Sequence changes in a minibinder against an inositol monophosphatase family protein from Microbacterium

The target, possibly one domain of the full protein, has this sequence: MASRLVIDAADELSRATVAFTQGYEVGHDDPRRNALFDRLEGSTKRVLRSWAPSSDWALLVTGGLGAFVAYRNEIWDLVGGALIATEAGAASWTSADGDLLIVGGPDVVAALRDLVTR
The 91-residue minibinder that serves as the first reference has this sequence: SLAEEIARALRSRGYDAEVSLLQRSRKGYYVYHARVRLSSGRRLHFALQVERDPSDPSRLAVTRILTLGRDEEIAERIQRFLRSLRFRPPQ

Folding the sequences together gives this model.
């Protein structure tokens, strides 16, 4: 039996649950990480702090998350999950400086991009 | 854009392809996502690392590929073609 992969299609950021993760070398006192977390907390339904990106990808493709936000992760640690999510209908966005990758439902990704580039 | 150049290259070989930037690395390379729709309706996905060609730094080359999809003769053919591509740097 083929399983259906579903991305949460939240059309408003306040209804979206978002996973947030960071690269190994990002410190707890990183001011950009902390500001990003605060903006996500203030604008989304819920932010899940993740220590296990593989679990976040599973939640995303089964409809448990609206988006996955990665701050300064190693790209090749994320590409497998990102490709799987895209097969399930996800969109992705990356910041010009390469610090951020956002993968999730297209409307949620667009809203998160606007939030983090403000 | 380089994504459009890669897409055009794939389309020139008859593939139904879309290409987008997945992420720019702080280490100086780019990763693109290429999606190829097969006549069967199935899709192949490729993550493509693009950086300066070590043998000709005036050009960019595809230096690493990850493929999502069944390992088919078509996927291997596409990978070989992608590894043959060279591009002019954008700036």
């Amino acid at each position: 039996m083929a399983s259906r992969l579903v991305i949460d299609a939240a059309d408003e950021l306040s209804r979206a649950t978002v996973a947030f993760t960071q690269g190994y070398e990002v410190g707890h006192d990183d001011p950009r990480r902390n500001a990003l977390f605060d903006r996500l907390e203030g604008s989304t339904k819920r932010v899940l702090r993740s220590w296990a990106p593989s679990s976040d990808w599973a939640l995303l493709v089964t409809g448990g998350l609206g988006a996955f936000v990665a701050y300064r992760n190693e790209i090749w640690d994320l590409v497998g999950g990102a490709l799987i999510a895209t097969e399930a209908g996800a969109a992705s966005w990356t910041s010009a400086d390469g610090d951020l990758l956002i993968v999730g439902g297209p409307d949620v990704v667009a809203a998160l991009r606007d939030l983090v580039t403000r | 854009s380089l994504a459009e150049e890669i897409a055009r290259a794939l389309r020139s070989r008859g593939y139904d392809a879309e290409v987008s930037l997945l992420q720019r690395s702080r280490k100086g390379y780019y990763v693109y996502h290429a999606r190829v729709r097969l006549s069967s309706g199935r899709r192949l996905h490729f993550a493509l690392q693009v950086e300066r060609d070590p043998s000709d730094p005036s050009r960019l080359a595809v230096t690493r590929i990850l493929t999502l999809g069944r390992d088919e003769e078509i996927a291997e053919r596409i990978q070989r073609f992608l590894r043959s591509l060279r591009f002019r740097p954008p700036q």

Every structure and every binding effect described here is computed, not measured, and whether any of these designs really binds is unknown.

The site on the target combines a helical stretch, running from Ile75 to Glu87, with strand residues Ser92, Thr94, Leu100 and Leu101 and the loop residues Arg72, Glu74 and Ala96 to Asp99. Its centre is greasy, with Trp76, Val79, Ala82, Leu83 and Ile84, and its edges carry charge. The starting binder meets it mainly with four strands. Binder residues Tyr29, Val31, Ala47, Gln49, Arg64 and Leu66 gather around target Trp76, while Leu68 and His33 reach target Leu83. At the edges, binder Lys27 forms a salt bridge with target Glu74, and binder Arg43 forms one with target Glu87.

The first round combines phenylalanine in place of Gln23, proline in place of Arg26 and isoleucine in place of Val62. Under these substitutions, the predicted affinity of the binder moves plainly downward, and the reference stays. On the first strand, Gln23 lies against target Ile75 and Thr94 and its side chain hydrogen-bonds to the backbone of Gly98; Phe23 touches Ile75 and Leu101 instead. In the adjoining loop, Arg26 rests on target Arg72, whereas Pro26 meets Gly98. Residue 62 has no steady target contact in either form. The lost polar bond probably matters, though the three changes cannot be separated.

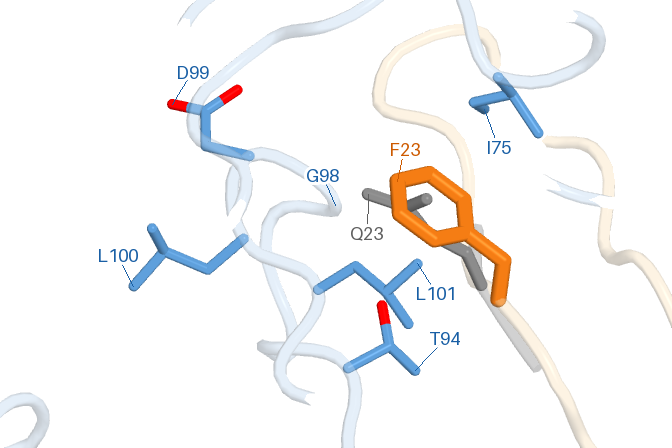
Phenylalanine in place of Gln23, with the old side chain gray, the new one orange and target residues, including Ile75, Thr94, Gly98 and Leu101, blue. Dashes in these pictures mark polar contacts in a single prediction; only those that persist from model to model count as bonds in the text.

The second round combines valine in place of Arg24, leucine in place of Lys27 and glycine in place of Phe46. This variant is predicted to be a far weaker binder than the reference, which is kept. Arg24 sits near the target's 94 to 98 stretch, Lys27 pairs with target Glu74, and Phe46 lies at the margin of target Leu83. The variant has no trustworthy predicted placement, so its contacts cannot be compared. Leucine's lack of charge likely costs the pairing with Glu74, but the shares of the three substitutions remain unknown.

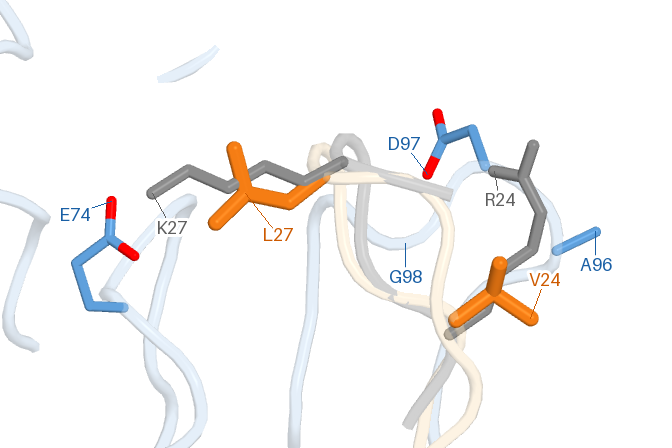
Valine in place of Arg24 and leucine in place of Lys27, laid onto the earlier design's pose, with target residues Glu74, Ala96, Asp97 and Gly98.

The third round makes one substitution, asparagine in place of Gln23. Predicted binding change: a plain increase, so Asn23 is carried forward. The shorter side chain still rests on target Ile75. It gives up the bond to the Gly98 backbone and the packing against Thr94, but hydrogen-bonds to Thr94 instead. A compact polar group appears to suit this spot, where a greasy strand residue and a hydroxyl-bearing threonine lie side by side.

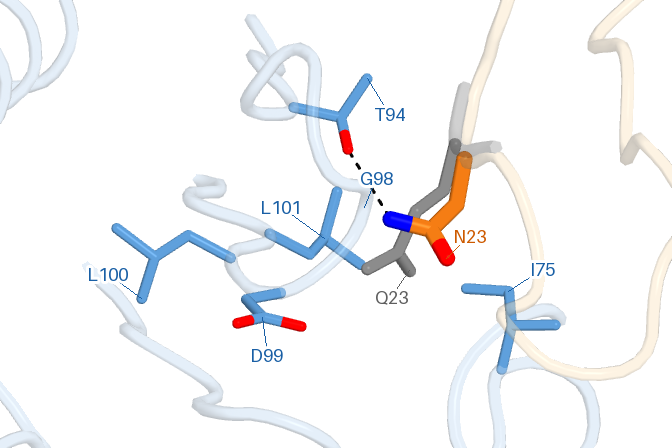
Asparagine in place of Gln23, with target residues including Ile75, Thr94 and Gly98.

The fourth round combines leucine in place of Ile65, glutamate in place of Leu66 and arginine in place of Glu72. If these go ahead, the reference is expected to be plainly outperformed as a binder, and all three are carried forward. On the fourth strand, residue 65 moves from the fringe of target Trp76 to no steady contact, while Glu66 still lies against Trp76 as Leu66 does. Residue 72, on the second helix, touches nothing on the target before or after. Elsewhere, Leu22 loses target Val79 and Tyr29 loses a hydrogen bond to target Glu74. The contacts therefore do not explain the gain.

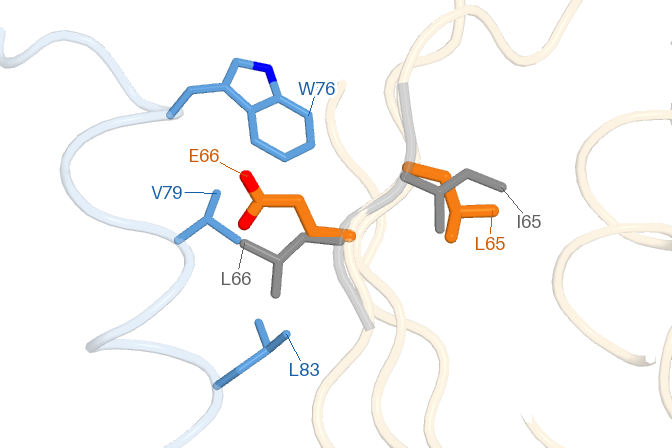
Glutamate in place of Leu66 and leucine in place of Ile65, with target residues Trp76, Val79 and Leu83.

The fifth round pairs isoleucine in place of Leu22 with tyrosine in place of Arg24. Under this pair, the predicted affinity moves far downward, and the reference stays. Leu22 sits firmly on target Ile75, but Ile22 makes only marginal contact there and with Leu83, Thr94 and Leu101. Tyr24 gains ground: its side chain hydrogen-bonds to the backbone of target Ala96 and Asp97 and rests on both and on Gly98, where Arg24 is merely nearby. Weaker greasy contact at residue 22 may outweigh these gains, but the pair is tested only together.

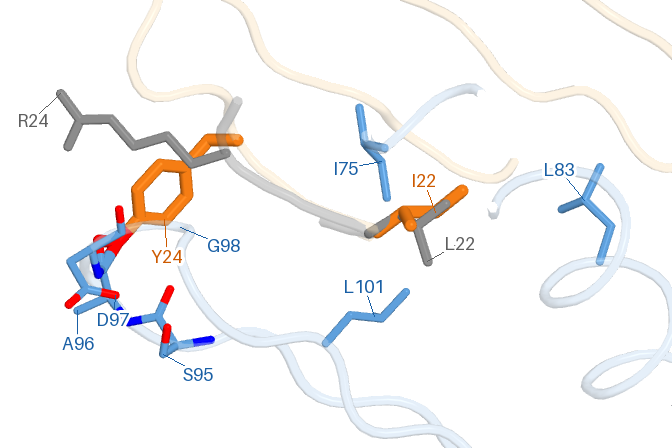
Tyrosine in place of Arg24 and isoleucine in place of Leu22, with target residues including Ile75, Ala96, Asp97 and Gly98.

The sixth round combines asparagine in place of Gln49, methionine in place of Glu66 and isoleucine in place of Leu68. This variant is predicted to be a far weaker binder than the reference, which stays. In the reference, Gln49 both hydrogen-bonds to and lies against target Trp76, Glu66 covers the same tryptophan, and Leu68 fills in against Leu83 and Ile84. No reliable position is predicted for the variant, so the new contacts are unknown. Asparagine is shorter than glutamine and may not reach Trp76 as well, but no single substitution can be blamed.

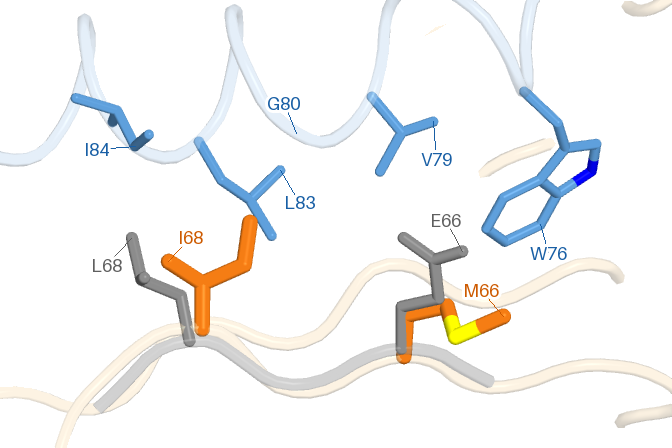
Isoleucine in place of Leu68 and methionine in place of Glu66, laid onto the earlier design's pose, with target residues including Trp76, Leu83 and Ile84.

The seventh round pairs glutamate in place of Tyr29 with phenylalanine in place of Glu66. Predicted binding change: a large decrease, and the reference stays. Tyr29, on the second strand, rests on target Trp76; Glu29 has no steady contact. Phe66 spreads over target Trp76, Val79, Gly80 and Leu83, more than Glu66 covers. The salt bridge between binder Lys27 and target Glu74 also disappears. Trading an aromatic ring for a charge beside a tryptophan is a likely cost, and the wider reach of Phe66 does not make up for the losses.

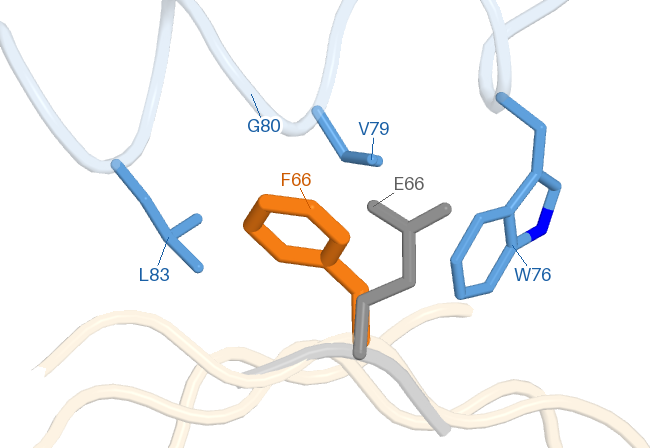
Phenylalanine in place of Glu66, with target residues Trp76, Val79, Gly80 and Leu83.

The eighth round makes one substitution, leucine in place of Asn23. If it goes ahead, the reference is expected to remain the better binder by a wide margin, so Asn23 stays. Leu23 keeps target Ile75 and adds Leu101, but loses the hydrogen bond to Thr94. The Arg24 backbone now bonds to Thr94 and Arg26 meets Gly98, while Leu22 and Val31 both lose Ile75 and Lys27 loses its salt bridge with Glu74. Leucine's side chain cannot hydrogen-bond, which probably contributes.

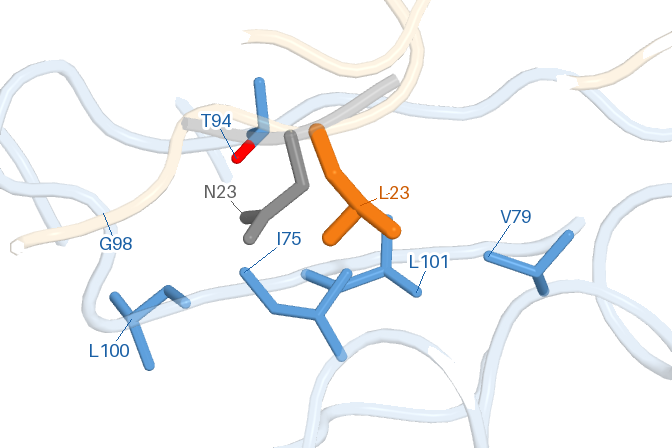
Leucine in place of Asn23, with target residues including Ile75, Thr94 and Leu101.

The ninth round pairs isoleucine in place of Arg35 with glutamate in place of Ser84. Under this pair, the predicted affinity moves plainly upward, and both are carried forward. Residue 35, on the second strand, stays at the margin of target Thr86 in either form, and residue 84, on the second helix, has no steady target contact. Elsewhere, Asn23 adds a side-chain hydrogen bond to the Gly98 backbone and Tyr29 regains one to target Glu74. These bonds fit the gain, but the contacts do not show how the substitutions bring them about.

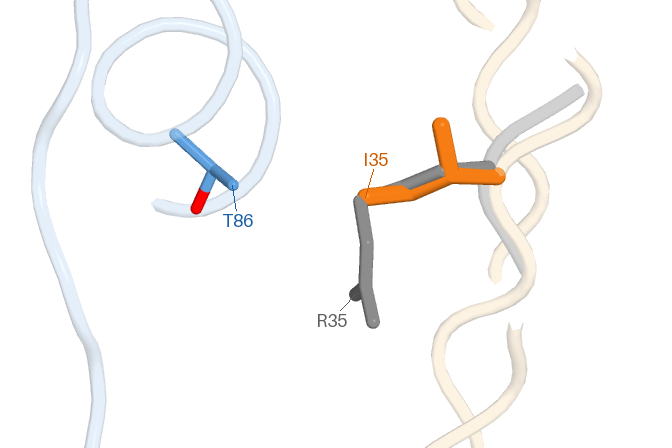
Isoleucine in place of Arg35, with target residue Thr86.

The tenth round pairs isoleucine in place of Gln49 with valine in place of Leu68. This variant is predicted to be a far weaker binder than the reference, which stays. Gln49 hydrogen-bonds to target Trp76 and lies against it, and Leu68 rests on target Leu83 and Ile84. The variant's placement is too uncertain to read contacts from. Isoleucine cannot replace glutamine's hydrogen bond, a plausible part of the loss, though the smaller Val68 may share in it.

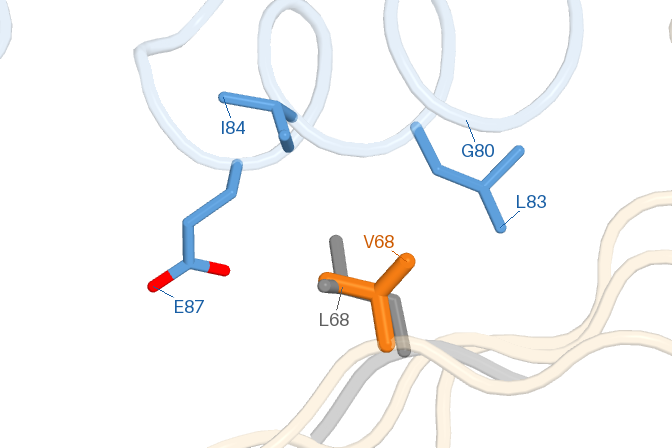
Valine in place of Leu68, with target residues Gly80, Leu83, Ile84 and Glu87.

The eleventh round pairs phenylalanine in place of Asn23 with proline in place of Arg26. Predicted binding change: a plain decrease, and the reference stays. Asn23 holds target Ile75, Thr94 and the Gly98 backbone; Phe23 keeps Ile75 and touches Gly98, without the hydrogen bonds. Arg26 rests on target Arg72 and forms a salt bridge with Asp99, while Pro26 only meets Gly98. Arg24 gains Ala96, but Leu22 loses Ile75 and Tyr29 loses both Glu74 and Trp76. The missing polar and charged partners likely weaken this edge.

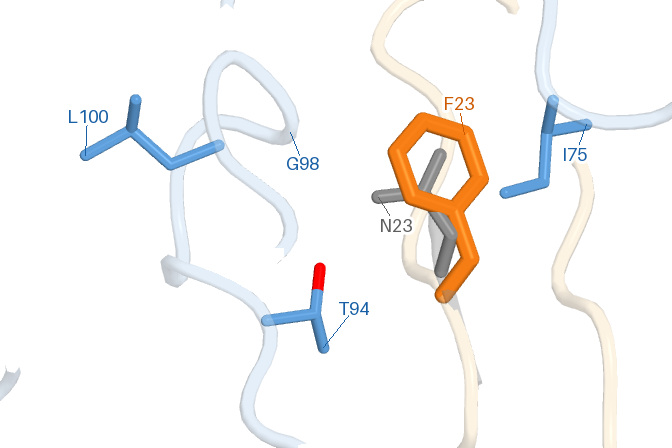
Phenylalanine in place of Asn23, with target residues Ile75, Thr94, Gly98 and Leu100.

The twelfth round combines methionine in place of Leu21, valine in place of Leu22 and histidine in place of Arg24. If these go ahead, the reference is expected to remain far the better binder, and it stays. Leu21 rests on target Thr94, which Met21 only grazes. Val22 keeps Ile75 and adds a backbone hydrogen bond to Thr94. His24 bonds through its side chain to the backbone of Ala96 and Gly98 and lies against Asp97. Meanwhile Asn23 loses its bond to Thr94 and Tyr29 loses Trp76. Those two losses may outweigh the new bonds.

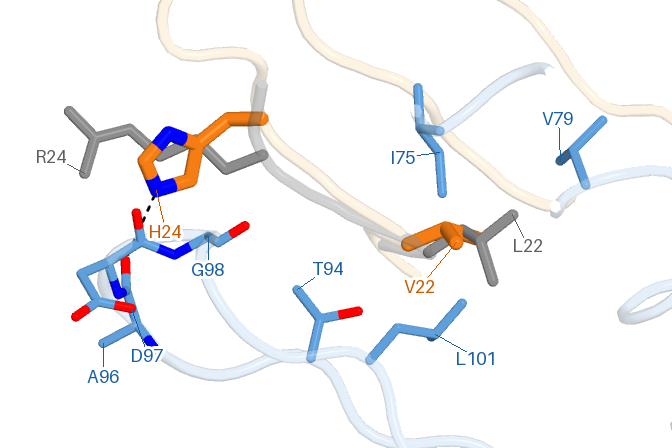
Valine in place of Leu22 and histidine in place of Arg24, with target residues including Ile75, Thr94, Ala96, Asp97 and Gly98.

The thirteenth round puts glutamine in place of both Arg26 and Lys27. Under this pair, the predicted affinity moves far downward, and the reference stays. Arg26 pairs with target Asp99 despite the like charge of Arg72 nearby, and Lys27 pairs with Glu74. Gln26 is left at the fringe of Asp99 and Gln27 has no steady contact. Leu21 and Asn23 also lose Thr94, and Tyr29 loses Trp76. Glutamine is neutral, so both salt bridges go, which is the likeliest cause.

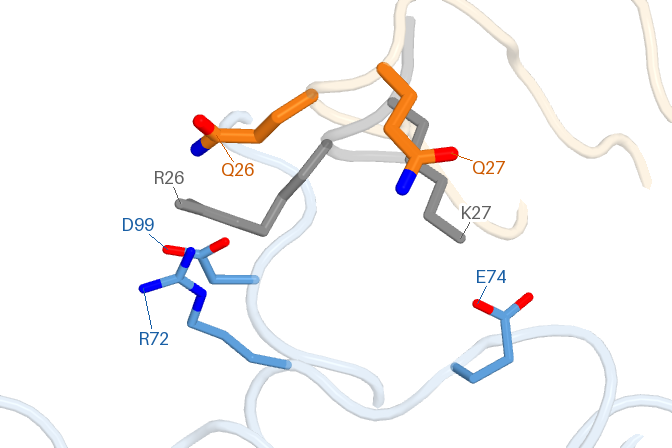
Glutamine in place of Arg26 and Lys27, with target residues Arg72, Glu74 and Asp99.

The fourteenth round makes one substitution, tryptophan in place of Phe46. This variant is predicted to be a plainly weaker binder than the reference, which stays. Residue 46, on the third strand, is at the margin of target Leu83 with either side chain, and no other contact changes. The contacts do not explain the loss; the larger ring system may simply fit less well.

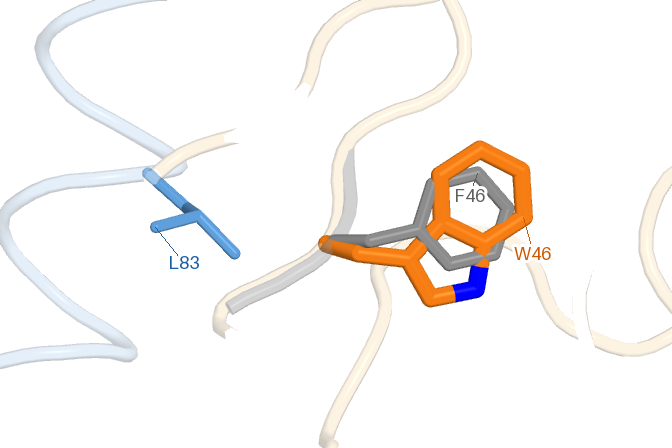
Tryptophan in place of Phe46, with target residue Leu83.

The fifteenth round makes one substitution, methionine in place of Leu68. Predicted binding change: about none, and the reference keeps Leu68. Met68 holds target Leu83 and Ile84 as leucine does and also touches Glu87. Both side chains are greasy and similar in size, which probably explains the match.

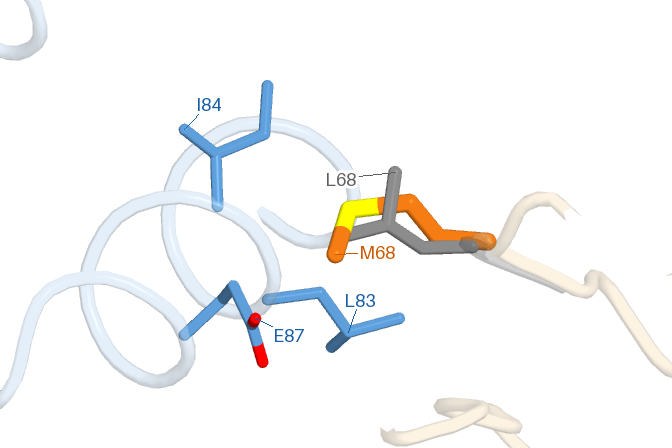
Methionine in place of Leu68, with target residues Leu83, Ile84 and Glu87.

The sixteenth round makes one substitution, glycine in place of Arg64. If it goes ahead, the reference is expected to remain far the better binder, so Arg64 stays. On the fourth strand, Arg64 lies along target Trp76, while Gly64 is only close by. Asn23 also loses its bond to Thr94 and Ala47 loses Val79. Glycine has no side chain to cover the tryptophan, a likely reason for the drop.

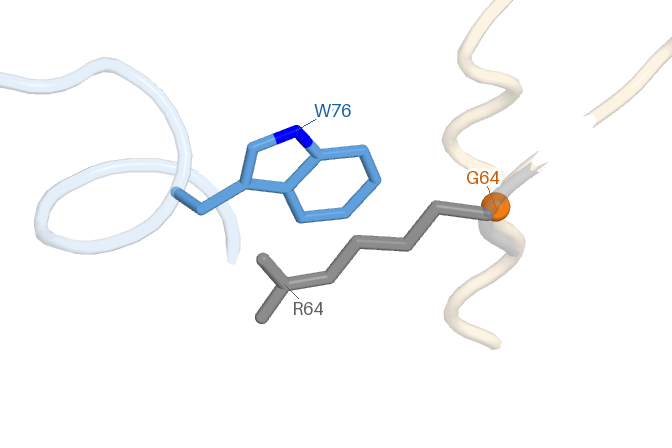
Glycine in place of Arg64, with target residue Trp76.

The seventeenth round makes one substitution, alanine in place of Leu65. Under it, the predicted affinity moves plainly downward, and Leu65 stays. Neither side chain has a steady target contact; the only recorded loss is Ala47's contact with target Leu83. The effect therefore looks indirect, perhaps because the smaller side chain supports the binder's own structure less well.

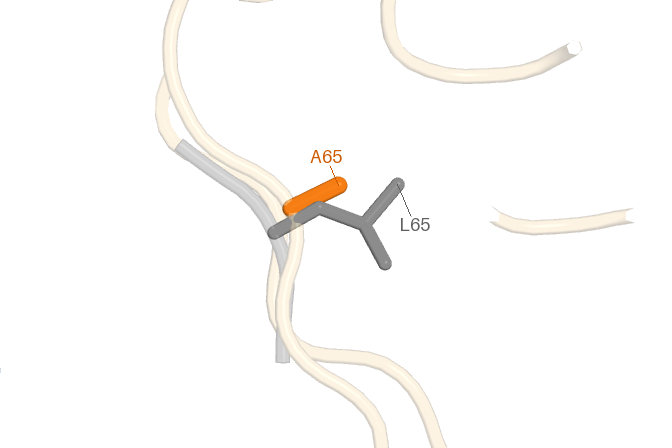
Alanine in place of Leu65, with no target residue close enough to be drawn.

The eighteenth round combines tryptophan in place of Asn23, arginine in place of Ile35 and arginine in place of Gln49. This variant is predicted to be a far weaker binder than the reference, which stays. Trp23 spreads over target Ile75, Leu78, Val79, Ala82, Thr94 and Leu101 but loses both hydrogen bonds. Arg35 has no steady contact, and Arg49 still lies on Trp76 without the bond Gln49 makes. Tyr29 gains the Trp76 backbone and Glu66 gains Val79, while Leu21, Leu22 and His45 lose Thr94, Ile75 and Leu83 respectively. Greater greasy contact evidently does not offset the rest, though the shares are unclear.

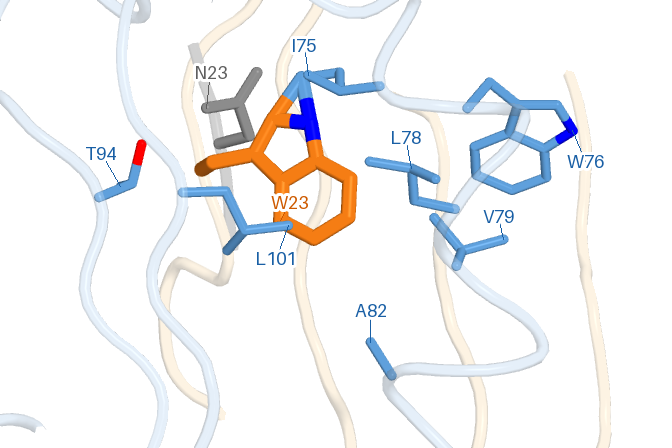
Tryptophan in place of Asn23, with target residues including Ile75, Leu78, Val79, Ala82, Thr94 and Leu101.

The overall best is the design set in the ninth round, predicted to bind far better than the start. It carries Asn23, Ile35, Leu65, Glu66, Arg72 and Glu84, and its sequence is: SLAEEIARALRSRGYDAEVSLLNRSRKGYYVYHAIVRLSSGRRLHFALQVERDPSDPSRLAVTRLETLGRDREIAERIQRFLRELRFRPPQ

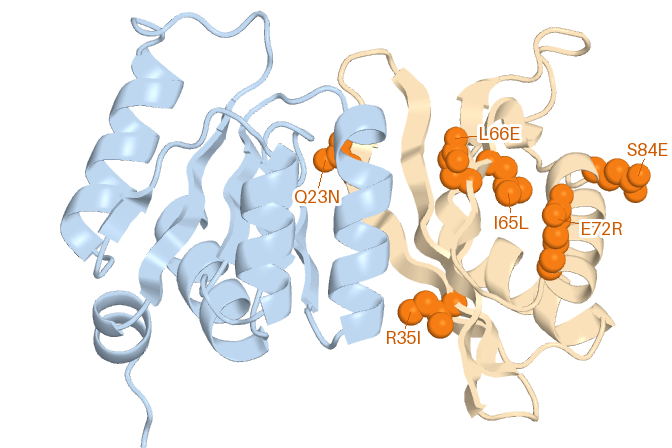
The whole final complex, with the target pale blue, the binder pale orange and the side chains that differ from the start shown as orange spheres.

Taken together, the predictions favor a binder that covers target Trp76 and Leu83 with its strands and answers the polar and charged rim with matching groups. Position 23 is the clearest case. It wants a compact polar side chain: asparagine beats glutamine and leucine in single substitutions, and the larger phenylalanine and tryptophan appear only in losing combinations. Extra greasy contact here is best avoided.

At positions 26 and 27, the predictions favor positive charges facing target Asp99 and Glu74. Neutralizing both is costly, though their separate shares are unknown. Around Trp76, Arg64 is supported by a single substitution. Tyr29 and Gln49 look valuable too, but their replacements are tested only alongside others. Glu66 arrives in a favorable combination, so its own merit is unproven.

Position 68 accepts leucine or methionine against target Leu83 and Ile84; isoleucine and valine appear only in losing combinations. Phe46 and Leu65 are better kept than changed to tryptophan and alanine, respectively, even though neither makes firm contact with the target. Leucine at 21 and 22 seems worth keeping, with less certainty. Arg43 and His45, which both engage target Glu87, are never varied, so their importance is inferred from contacts alone.